Nanobody edits against a GYD domain protein from Thiodiazotropha

The target is a GYD domain protein from Thiodiazotropha, possibly one domain of a longer chain, with this sequence: MSMHITLVNFTDQGIRNVKESPDRYEAFKVLAEQMGLTVMGVYYTVGHYDMVVILEGSDEAATAALLKVGSLGNIRTETMRAYSVEGMRKLVENL

The starting nanobody, numbered straight along its chain like the target and not by an antibody scheme, is: QVQLQESGGGLVQPGGSLRLSCAASGFTISPGMMGWFRQAPGKEREFVAASRDKGGITNYADSVKGRFTISTDNAKNTVYLQMNSLNSGDTAVYYCAASILFGDNLRPESLYDYWGQGTQVTVSS

Predicted structure:
């Protein structure tokens, strides 16, 4: 299972209706879980980005879920493949 | 298991009315939006009507506006399409569709993840 850190910006549409955002997230969480993902964390942020979402699951499932929710027009995302400290220990073990 | 089951289709004369029903089961949370699409033989499936739970928003294709009404009965987990003043252009298989997600645009069929098997509506003189 792969870890993904997704940086989120609201589109103009998404920020104009920002009061709906928690409900939009809850709907996304249910969809993501049905696709085999686990939402490890979600935070609203102040600065260059508006949210951070941490997902665990396959690359295909994460990409599909983010494309699906993105197609609603409220967010744009940038996703980074992530590794825990323990995951990194395994990666460097055979160097 | 999410299931959508349409009923209420049939043969009707021009100017007549039908009420389609779609019974929904197996949803973990209420769908964020539900709608109706239709497909005539040899044509692409097209949007008919949809409703969004949050905000009570409805949307209708121009060709059905004023004649069709979408409504819901949450106690029965059912969505309805009341179709009045039917004409030959309304002949099609009608599909119920649902999405857990919701947005401002209810029309793109790619937003709907769950579909019924369809019910035939035929308008003939």
């Amino acid at each position: 299972m792969s870890m993904h850190i997704t940086l989120v910006n609201f589109t103009d549409q998404g920020i104009r209706n920002v009061k709906e955002s928690p409900d939009r997230y809850e709907a996304f969480k249910v969809l993501a879980e049905q696709m085999g993902l686990t939402v490890m964390g979600v935070y609203y942020t102040v600065g260059h980005y508006d949210m951070v979402v941490i997902l665990e699951g396959s690359d295909e499932a994460a990409t599909a879920a983010l494309l699906k929710v993105g197609s609603l027009g409220n967010i744009r995302t940038e996703t980074m493949r992530a590794y825990s400290v323990e995951g990194m220990r395994k990666l460097v073990e055979n160097l | 298991q999410v299931q959508l089951q349409e009923s209420g289709g049939g043969l009707v004369q021009p100017g007549g009315s039908l009420r389609l029903s779609c019974a929904a089961s197996g949803f973990t949370i209420s769908p964020g939006m539900m709608g109706w699409f239709r497909q005539a033989p040899g044509k692409e499936r097209e949007f008919v009507a949809a409703s969004r739970d949050k905000g009570g928003i409805t949307n209708y294709a121009d060709s059905v506006k004023g004649r069709f009404t979408i409504s819901t009965d949450n106690a029965k987990n059912t969505v309805y399409l009341q179709m009045n003043s039917l004409n030959s252009g309304d002949t099609a298989v009608y599909y119920c569709a649902a999405s857990i997600l919701f947005g401002d645009n209810l029309r793109p069929e790619s937003l709907y993840d769950y579909w019924g098997q369809g019910t035939q509506v035929t308008v003939s003189s």

Nothing here is measured in an experiment; all structures and binding effects are computational predictions.

The first candidate makes the edit I100F in the binder's CDR3, where isoleucine rests against the target's A27 and V30. The modelled interaction gets much weaker, and the starting design remains the running best. The variant has no reliable placement on the target, so its contacts cannot be read. A rigid aromatic ring may simply be too large for a spot on the helix that suits a compact, branched side chain.

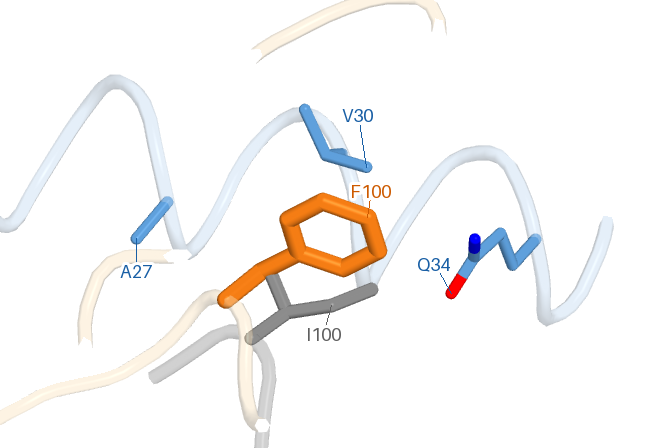
I100F is shown near the target's A27, V30 and Q34, with the old side chain in gray, the new one in orange and target residues in blue. These views use one predicted model apiece and draw its polar contacts as dashes; only those that persist from model to model count as bonds in the text.

The next candidate pairs R52K in CDR2 with Y114P in CDR3. The binder's R52 forms a salt bridge with the target's E20, and its Y114 makes a hydrogen bond to the target's Q34. The calculation strongly disfavors the pair, which is dropped, and no trustworthy complex emerges. Lysine keeps the charge but has less reach and fewer hydrogen bond donors than arginine, while proline removes the hydroxyl and constrains the backbone. Either could be responsible.

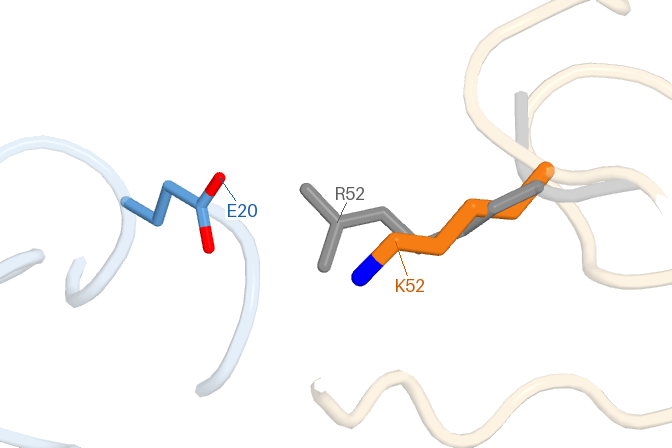
R52K is shown beside the target's E20, with the variant laid onto the earlier design's pose.

L101T and D113K then change two CDR3 positions together. The binder's L101 nestles among the target's A27, L31, K68, V69 and L72, and its D113 forms a salt bridge with the target's K68. This candidate is far less likely to bind, by the model, and is set aside. Its position on the target is uncertain. Threonine would probably underfill a largely hydrophobic pocket, and lysine would put a positive charge opposite another.

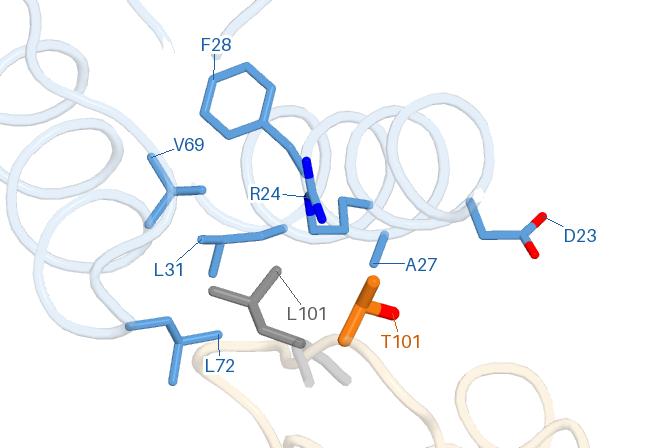
L101T is shown among target residues that include A27, F28, L31, V69 and L72.

Another candidate combines L101F with L111F. The first leucine occupies that same pocket; the second, also in CDR3, lies against the target's S71 and L72 and hydrogen bonds to its K68 through the backbone. The combination is computed to be highly unfavorable and is not kept. The model cannot settle on a binding mode. Both edits preserve hydrophobic character, so size or shape is the likelier problem, although the fault cannot be assigned to either ring.

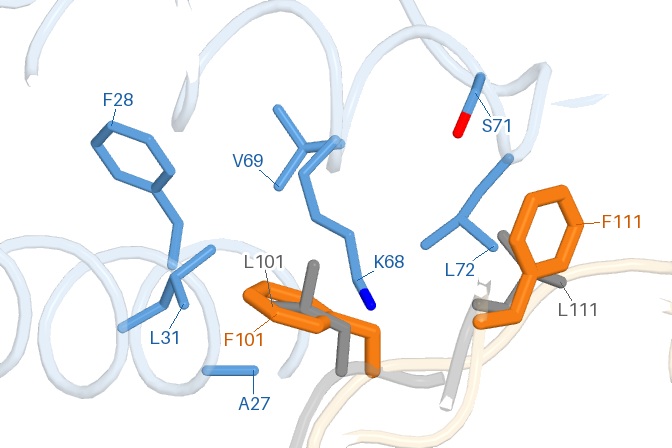
L101F and L111F are shown with the target's A27, F28, L31, K68, V69, S71 and L72.

L101W comes with D113T, replacing the binder's pocket leucine and the aspartate that pairs with the target's K68. Together they are predicted to be very harmful, leaving the running best unchanged. There is no dependable structure to inspect, but tryptophan may crowd the pocket, and neutral threonine cannot make the salt bridge. Smaller and larger replacements for L101 have now both fared badly, always alongside a second edit.

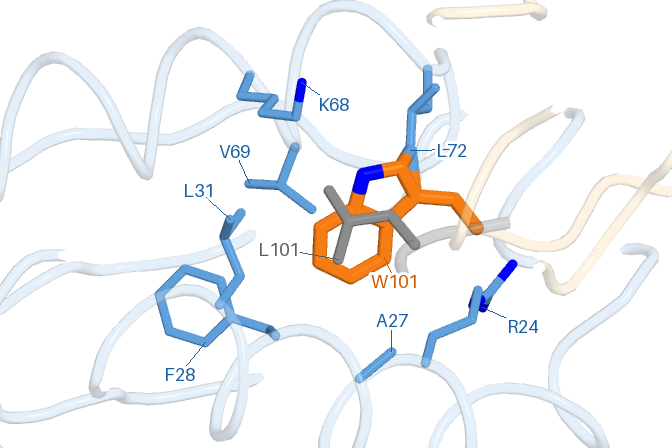
L101W is shown among the target's R24, A27, F28, L31, K68, V69 and L72.

F102M is tried alone. This CDR3 phenylalanine lies across the target's E20, D23 and R24. The modelled interaction gets weaker, and phenylalanine stays. The methionine variant cannot be placed with confidence. Although these target residues are charged, their side chains have carbon stems that a flat ring can cover, and flexible methionine may do that less well.

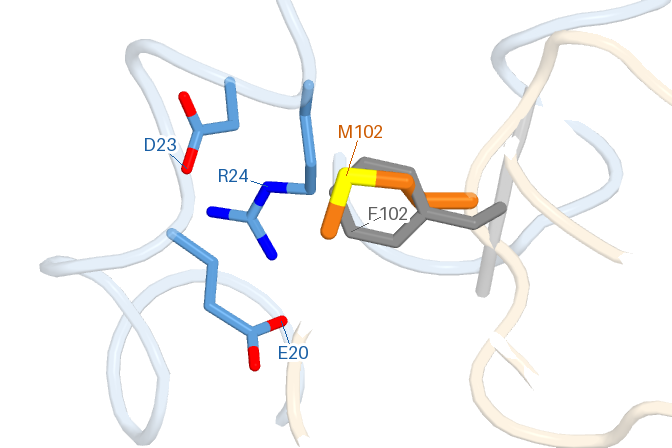
F102M is shown next to the target's E20, D23 and R24.

D113K now appears by itself, at the binder position that forms the salt bridge with the target's K68. The edit is heavily disfavored by the calculation and is discarded. No convincing bound arrangement results, and the natural inference is that attraction has turned into repulsion. Since this edit suffices for a large loss, the earlier candidate that contained it says little about L101T.

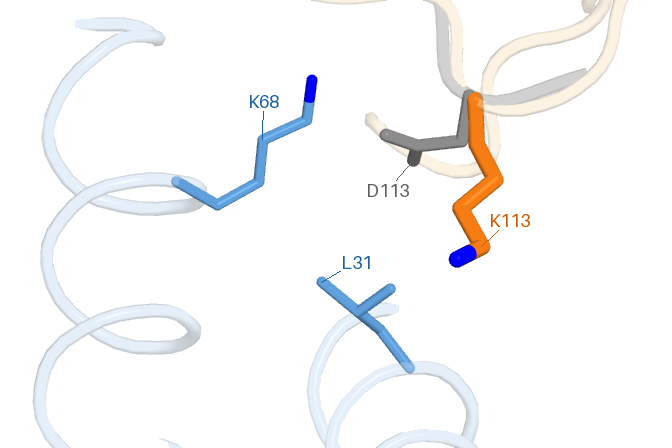
D113K is shown near the target's L31 and K68, with the variant laid onto the earlier design's pose.

F102Y adds a hydroxyl to the binder ring that covers the target's E20, D23 and R24. By the model, the candidate is much less likely to bind, so the starting design is still the running best. The prediction offers no firm contacts to explain so large an effect. The hydroxyl may lack room or be buried without a partner; in any case, keeping an aromatic ring is not enough.

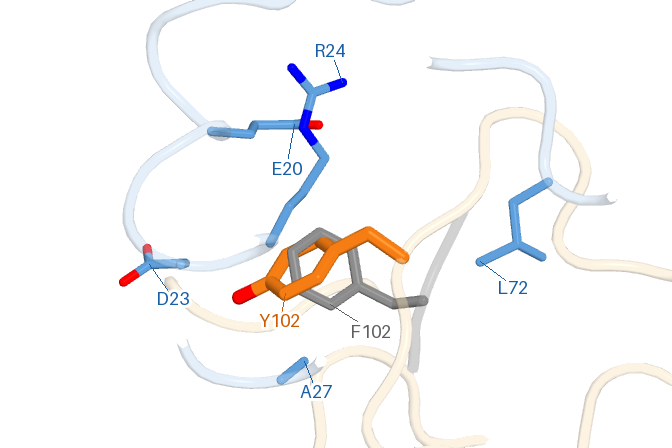
F102Y is shown with the target's E20, D23, R24, A27 and L72.

The next candidate joins D104N and L111Y in CDR3. The binder's D104 touches the target's Q13 and hydrogen bonds to its N17, but also sits near the like charge of its E20. The binder's L111 contacts the target's S71 and L72, with a backbone hydrogen bond to K68. The modelled interaction gets stronger, and both edits enter the running best. N104 still touches Q13, with neither the N17 bond nor the charge conflict. Y111 leans on L72 and hydrogen bonds to the backbone of S71. Elsewhere, the binder's I100 loosens from the target's A27, and its Y114 loses the bond to Q34. Relief of repulsion and the new tyrosine contact are both plausible causes, and this candidate does not separate them.

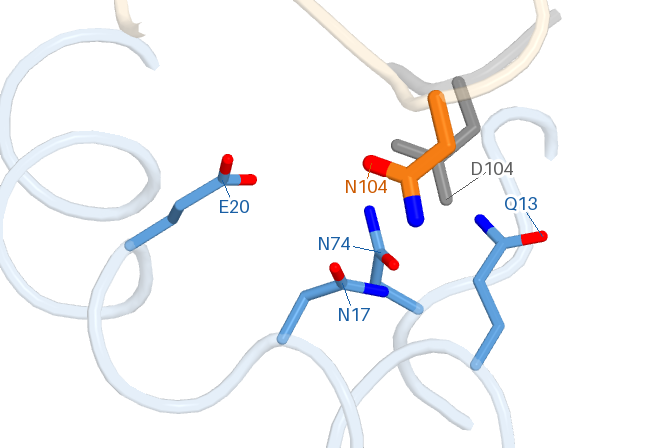
D104N is shown with the target's Q13, N17, E20 and N74.

I29R moves to CDR1, where the binder's isoleucine touches the target's V30. The edit is predicted to be harmless but brings no clear gain, and it is not carried forward. Arginine keeps the V30 contact, presumably through the carbon stretch of its side chain, and the binder's I100 picks up a contact with the target's L31. The position seems able to accommodate a long, charged residue.

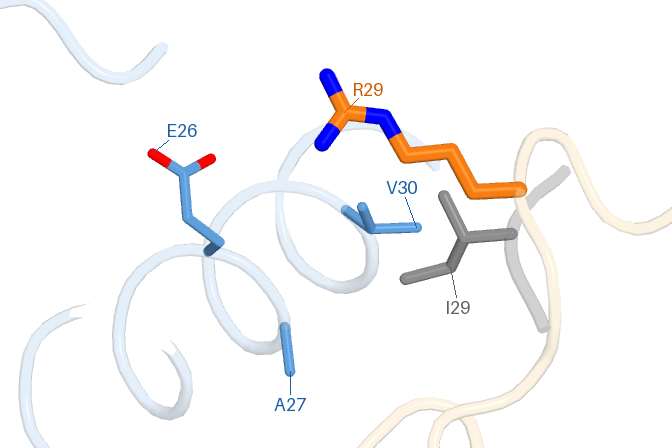
I29R is shown beside the target's E26, A27 and V30.

G103S gives a side chain to a CDR3 glycine that has no steady contact with the target. It is computed to be unfavorable, and glycine is retained. The serine does rest against the target's L72, so an added contact is not necessarily a gain. The loop may need a backbone conformation that glycine adopts easily, or there may be too little space here.

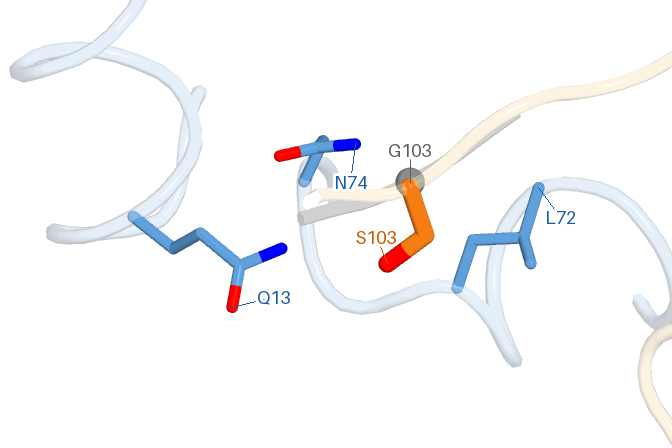
G103S is shown near the target's Q13, L72 and N74.

I100F is next combined with Y111V. In the running best, the binder's I100 only grazes the target's A27 and Q34, while its Y111 contacts L72 and hydrogen bonds to the backbone of S71. The modelled interaction becomes far weaker, and neither edit is kept. The complex is too uncertain to interpret. Valine gives up the tyrosine's reach and hydroxyl, but I100F alone caused a large loss in the starting design and could account for this one too.

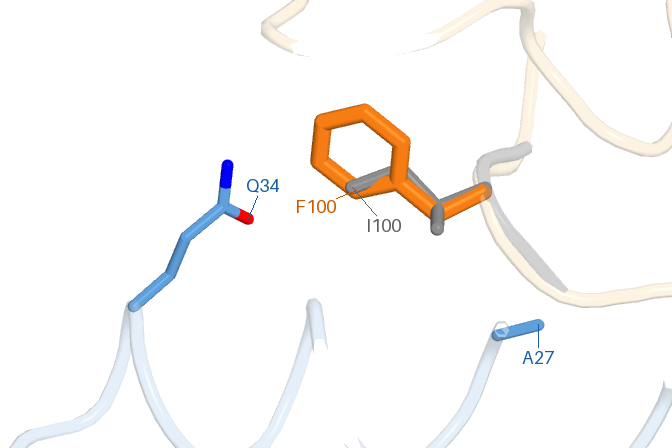
I100F is shown beside the target's A27 and Q34.

N105D changes a CDR3 asparagine that makes no consistent contact with the target. The calculation favors it, and it joins D104N and L111Y in the running best. The aspartate makes no consistent contact either, but its binder neighbor N104 gains hydrogen bonds to the target's Q13 and N74. The effect therefore looks indirect, perhaps a change in how the loop presents N104.

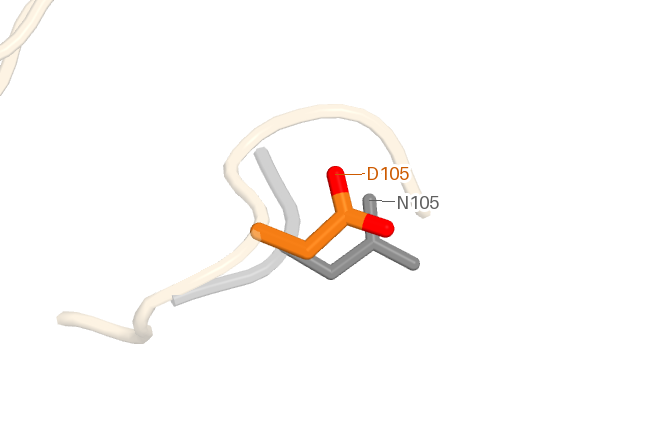
N105D is shown with no target residue close enough to be drawn.

F102E replaces the binder phenylalanine that now lies on the target's D23, R24 and A27. The edit is predicted to be severely harmful and is left behind, with no credible placement of the binder. Glutamate might seem a partner for the target's R24, but it removes the ring and brings negative charge toward the target's E20 and D23. Taken with methionine and tyrosine, it suggests a site that prefers a flat, wholly nonpolar side chain.

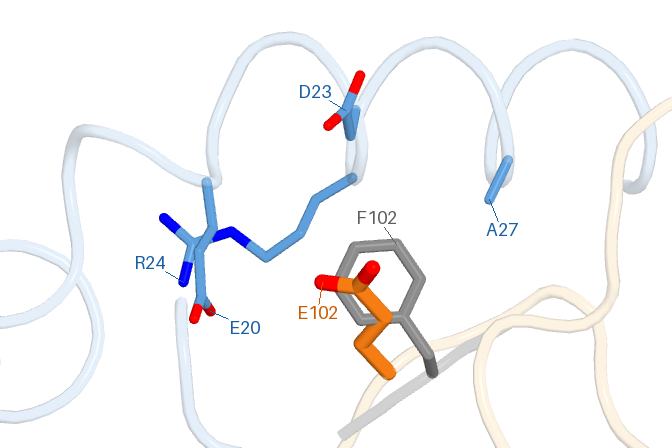
F102E is shown with the target's E20, D23, R24 and A27.

I100T and G103R are tried together. The binder's I100 currently sits against the target's V30 and L31, and its G103 just brushes the target's L72. This candidate is far less likely to bind, by the model, and the running best holds. Its contacts cannot be established. Threonine would offer less hydrophobic surface, and arginine adds great bulk where even serine was disfavored, so both edits are suspect.

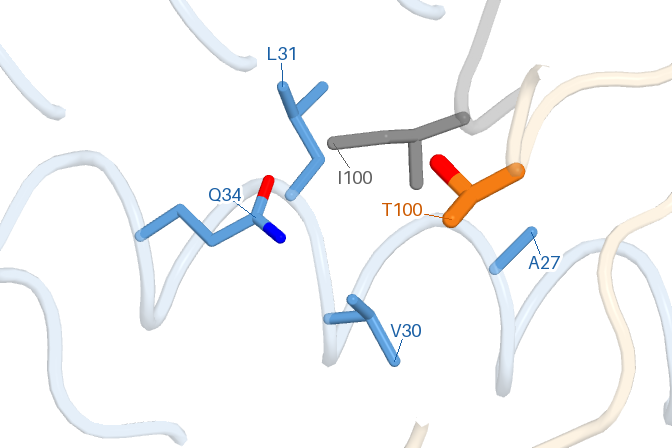
I100T is shown among the target's A27, V30, L31 and Q34.

Y111W enlarges a binder residue that, in the running best, contacts the target's L72 and makes a backbone hydrogen bond to its K68. The change is computed to be unfavorable, so tyrosine stays. Tryptophan lies against the target's S71 and L72, but the K68 bond is gone, as is the bond from the binder's N104 to the target's N74. The larger ring may shift the loop enough to disturb these polar contacts.

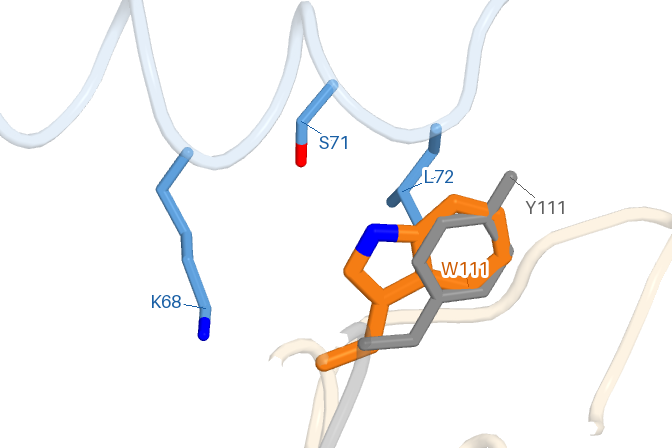
Y111W is shown next to the target's K68, S71 and L72.

R52N is paired with G103V, altering the binder arginine that forms a salt bridge with the target's E20 and the glycine that skims its L72. The calculation disfavors the pair by a wide margin, and it is dropped. The model finds no well-defined complex. Asparagine is short and uncharged and cannot replace the salt bridge, while branched valine may strain or crowd the loop. Their separate costs are unknown.

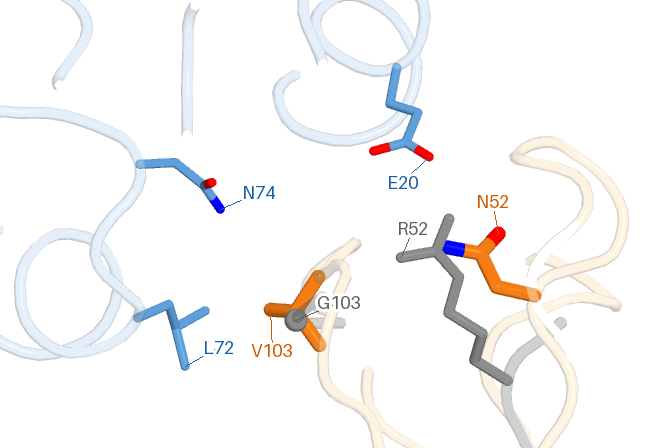
G103V and R52N are shown with the target's E20, L72 and N74.

I29R returns, this time on the design that carries N105D, where the binder's isoleucine still touches the target's V30. Here the edit is predicted to be helpful, and it becomes part of the running best. Arginine again contacts V30, and no new interaction accounts for the gain. The target's E26 is nearby and might attract it, but no salt bridge is seen. Since the same edit was neutral earlier, its benefit may depend on the rest of the design or partly reflect variation between predictions.

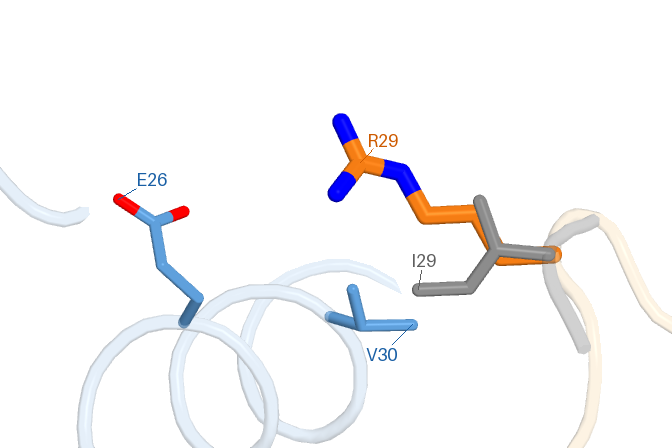
I29R is shown near the target's E26 and V30.

Another candidate combines S99A with G103S in CDR3. The binder's S99 has no steady target contact, and its G103 lightly touches the target's L72. The modelled interaction gets weaker, and both edits are rejected. A99 also makes no steady contact, while S103 grazes the target's Q13 and L72. The binder's N104 loses its contact with Q13 and its hydrogen bonds to Q13 and N74, bonding to the target's N17 instead. This fits the earlier loss with G103S alone and suggests a disturbed loop, though a contribution from S99A cannot be excluded.

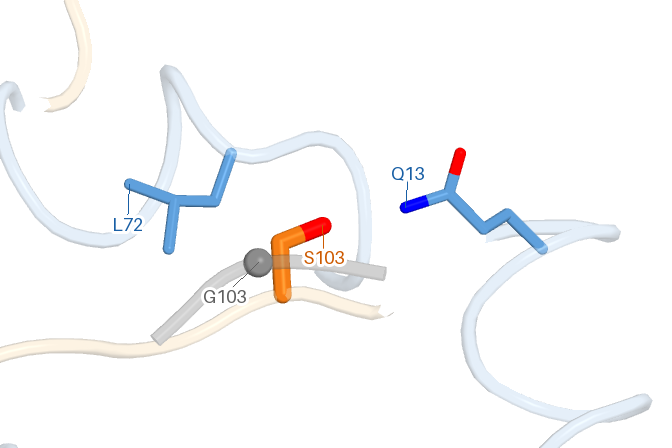
G103S is shown beside the target's Q13 and L72.

The best design overall carries I29R, D104N, N105D and L111Y. It is predicted to bind much more favorably than the starting design, with moderate confidence in the modelled interface. Its sequence is: QVQLQESGGGLVQPGGSLRLSCAASGFTRSPGMMGWFRQAPGKEREFVAASRDKGGITNYADSVKGRFTISTDNAKNTVYLQMNSLNSGDTAVYYCAASILFGNDLRPESYYDYWGQGTQVTVSS

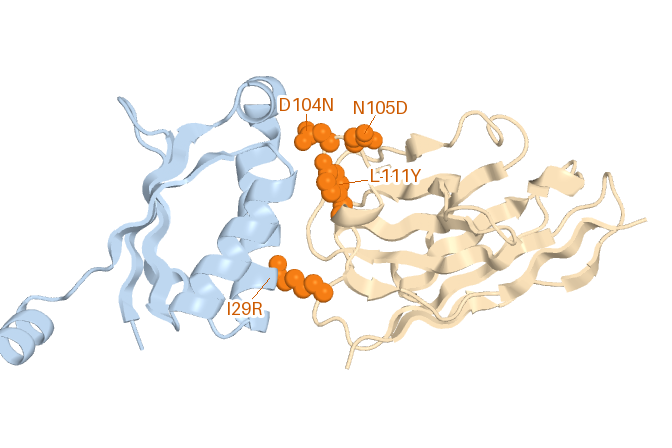
The final complex is shown with the target in pale blue, the binder in pale orange and the side chains that differ from the start as orange spheres.

On this mostly helical site, the predictions favor a closely fitted hydrophobic core from CDR3. The binder's I100 meets the target's V30 and L31, its L101 fills the pocket formed by A27, L31, K68, V69 and L72, and its F102 covers D23, R24 and A27. Keep a compact aliphatic residue at 100, leucine at 101 and phenylalanine at 102. The evidence is most direct at 102 and least direct at 101, which is never edited alone.

Around that core, the predictions favor complementary charges: aspartate at binder position 113 for the target's K68, and arginine at 52 for its E20, although the latter is only tested in paired edits. The binder's K54 against the target's D23, and the backbone bond from its S110 to K68, are present in both the starting and final designs but go untested. The gains come at the margins, with neutral asparagine at 104 facing the target's Q13 and N74, adopted together with tyrosine at 111 against L72, then aspartate at 105 and, less consistently, arginine at 29 against V30.

The calculations argue against an aromatic ring at binder position 100, any of the tested replacements at 102, a side chain at 103, tryptophan at 111 and a positive charge at 113. They favor leaving the core and its salt bridges intact while adjusting the residues around them.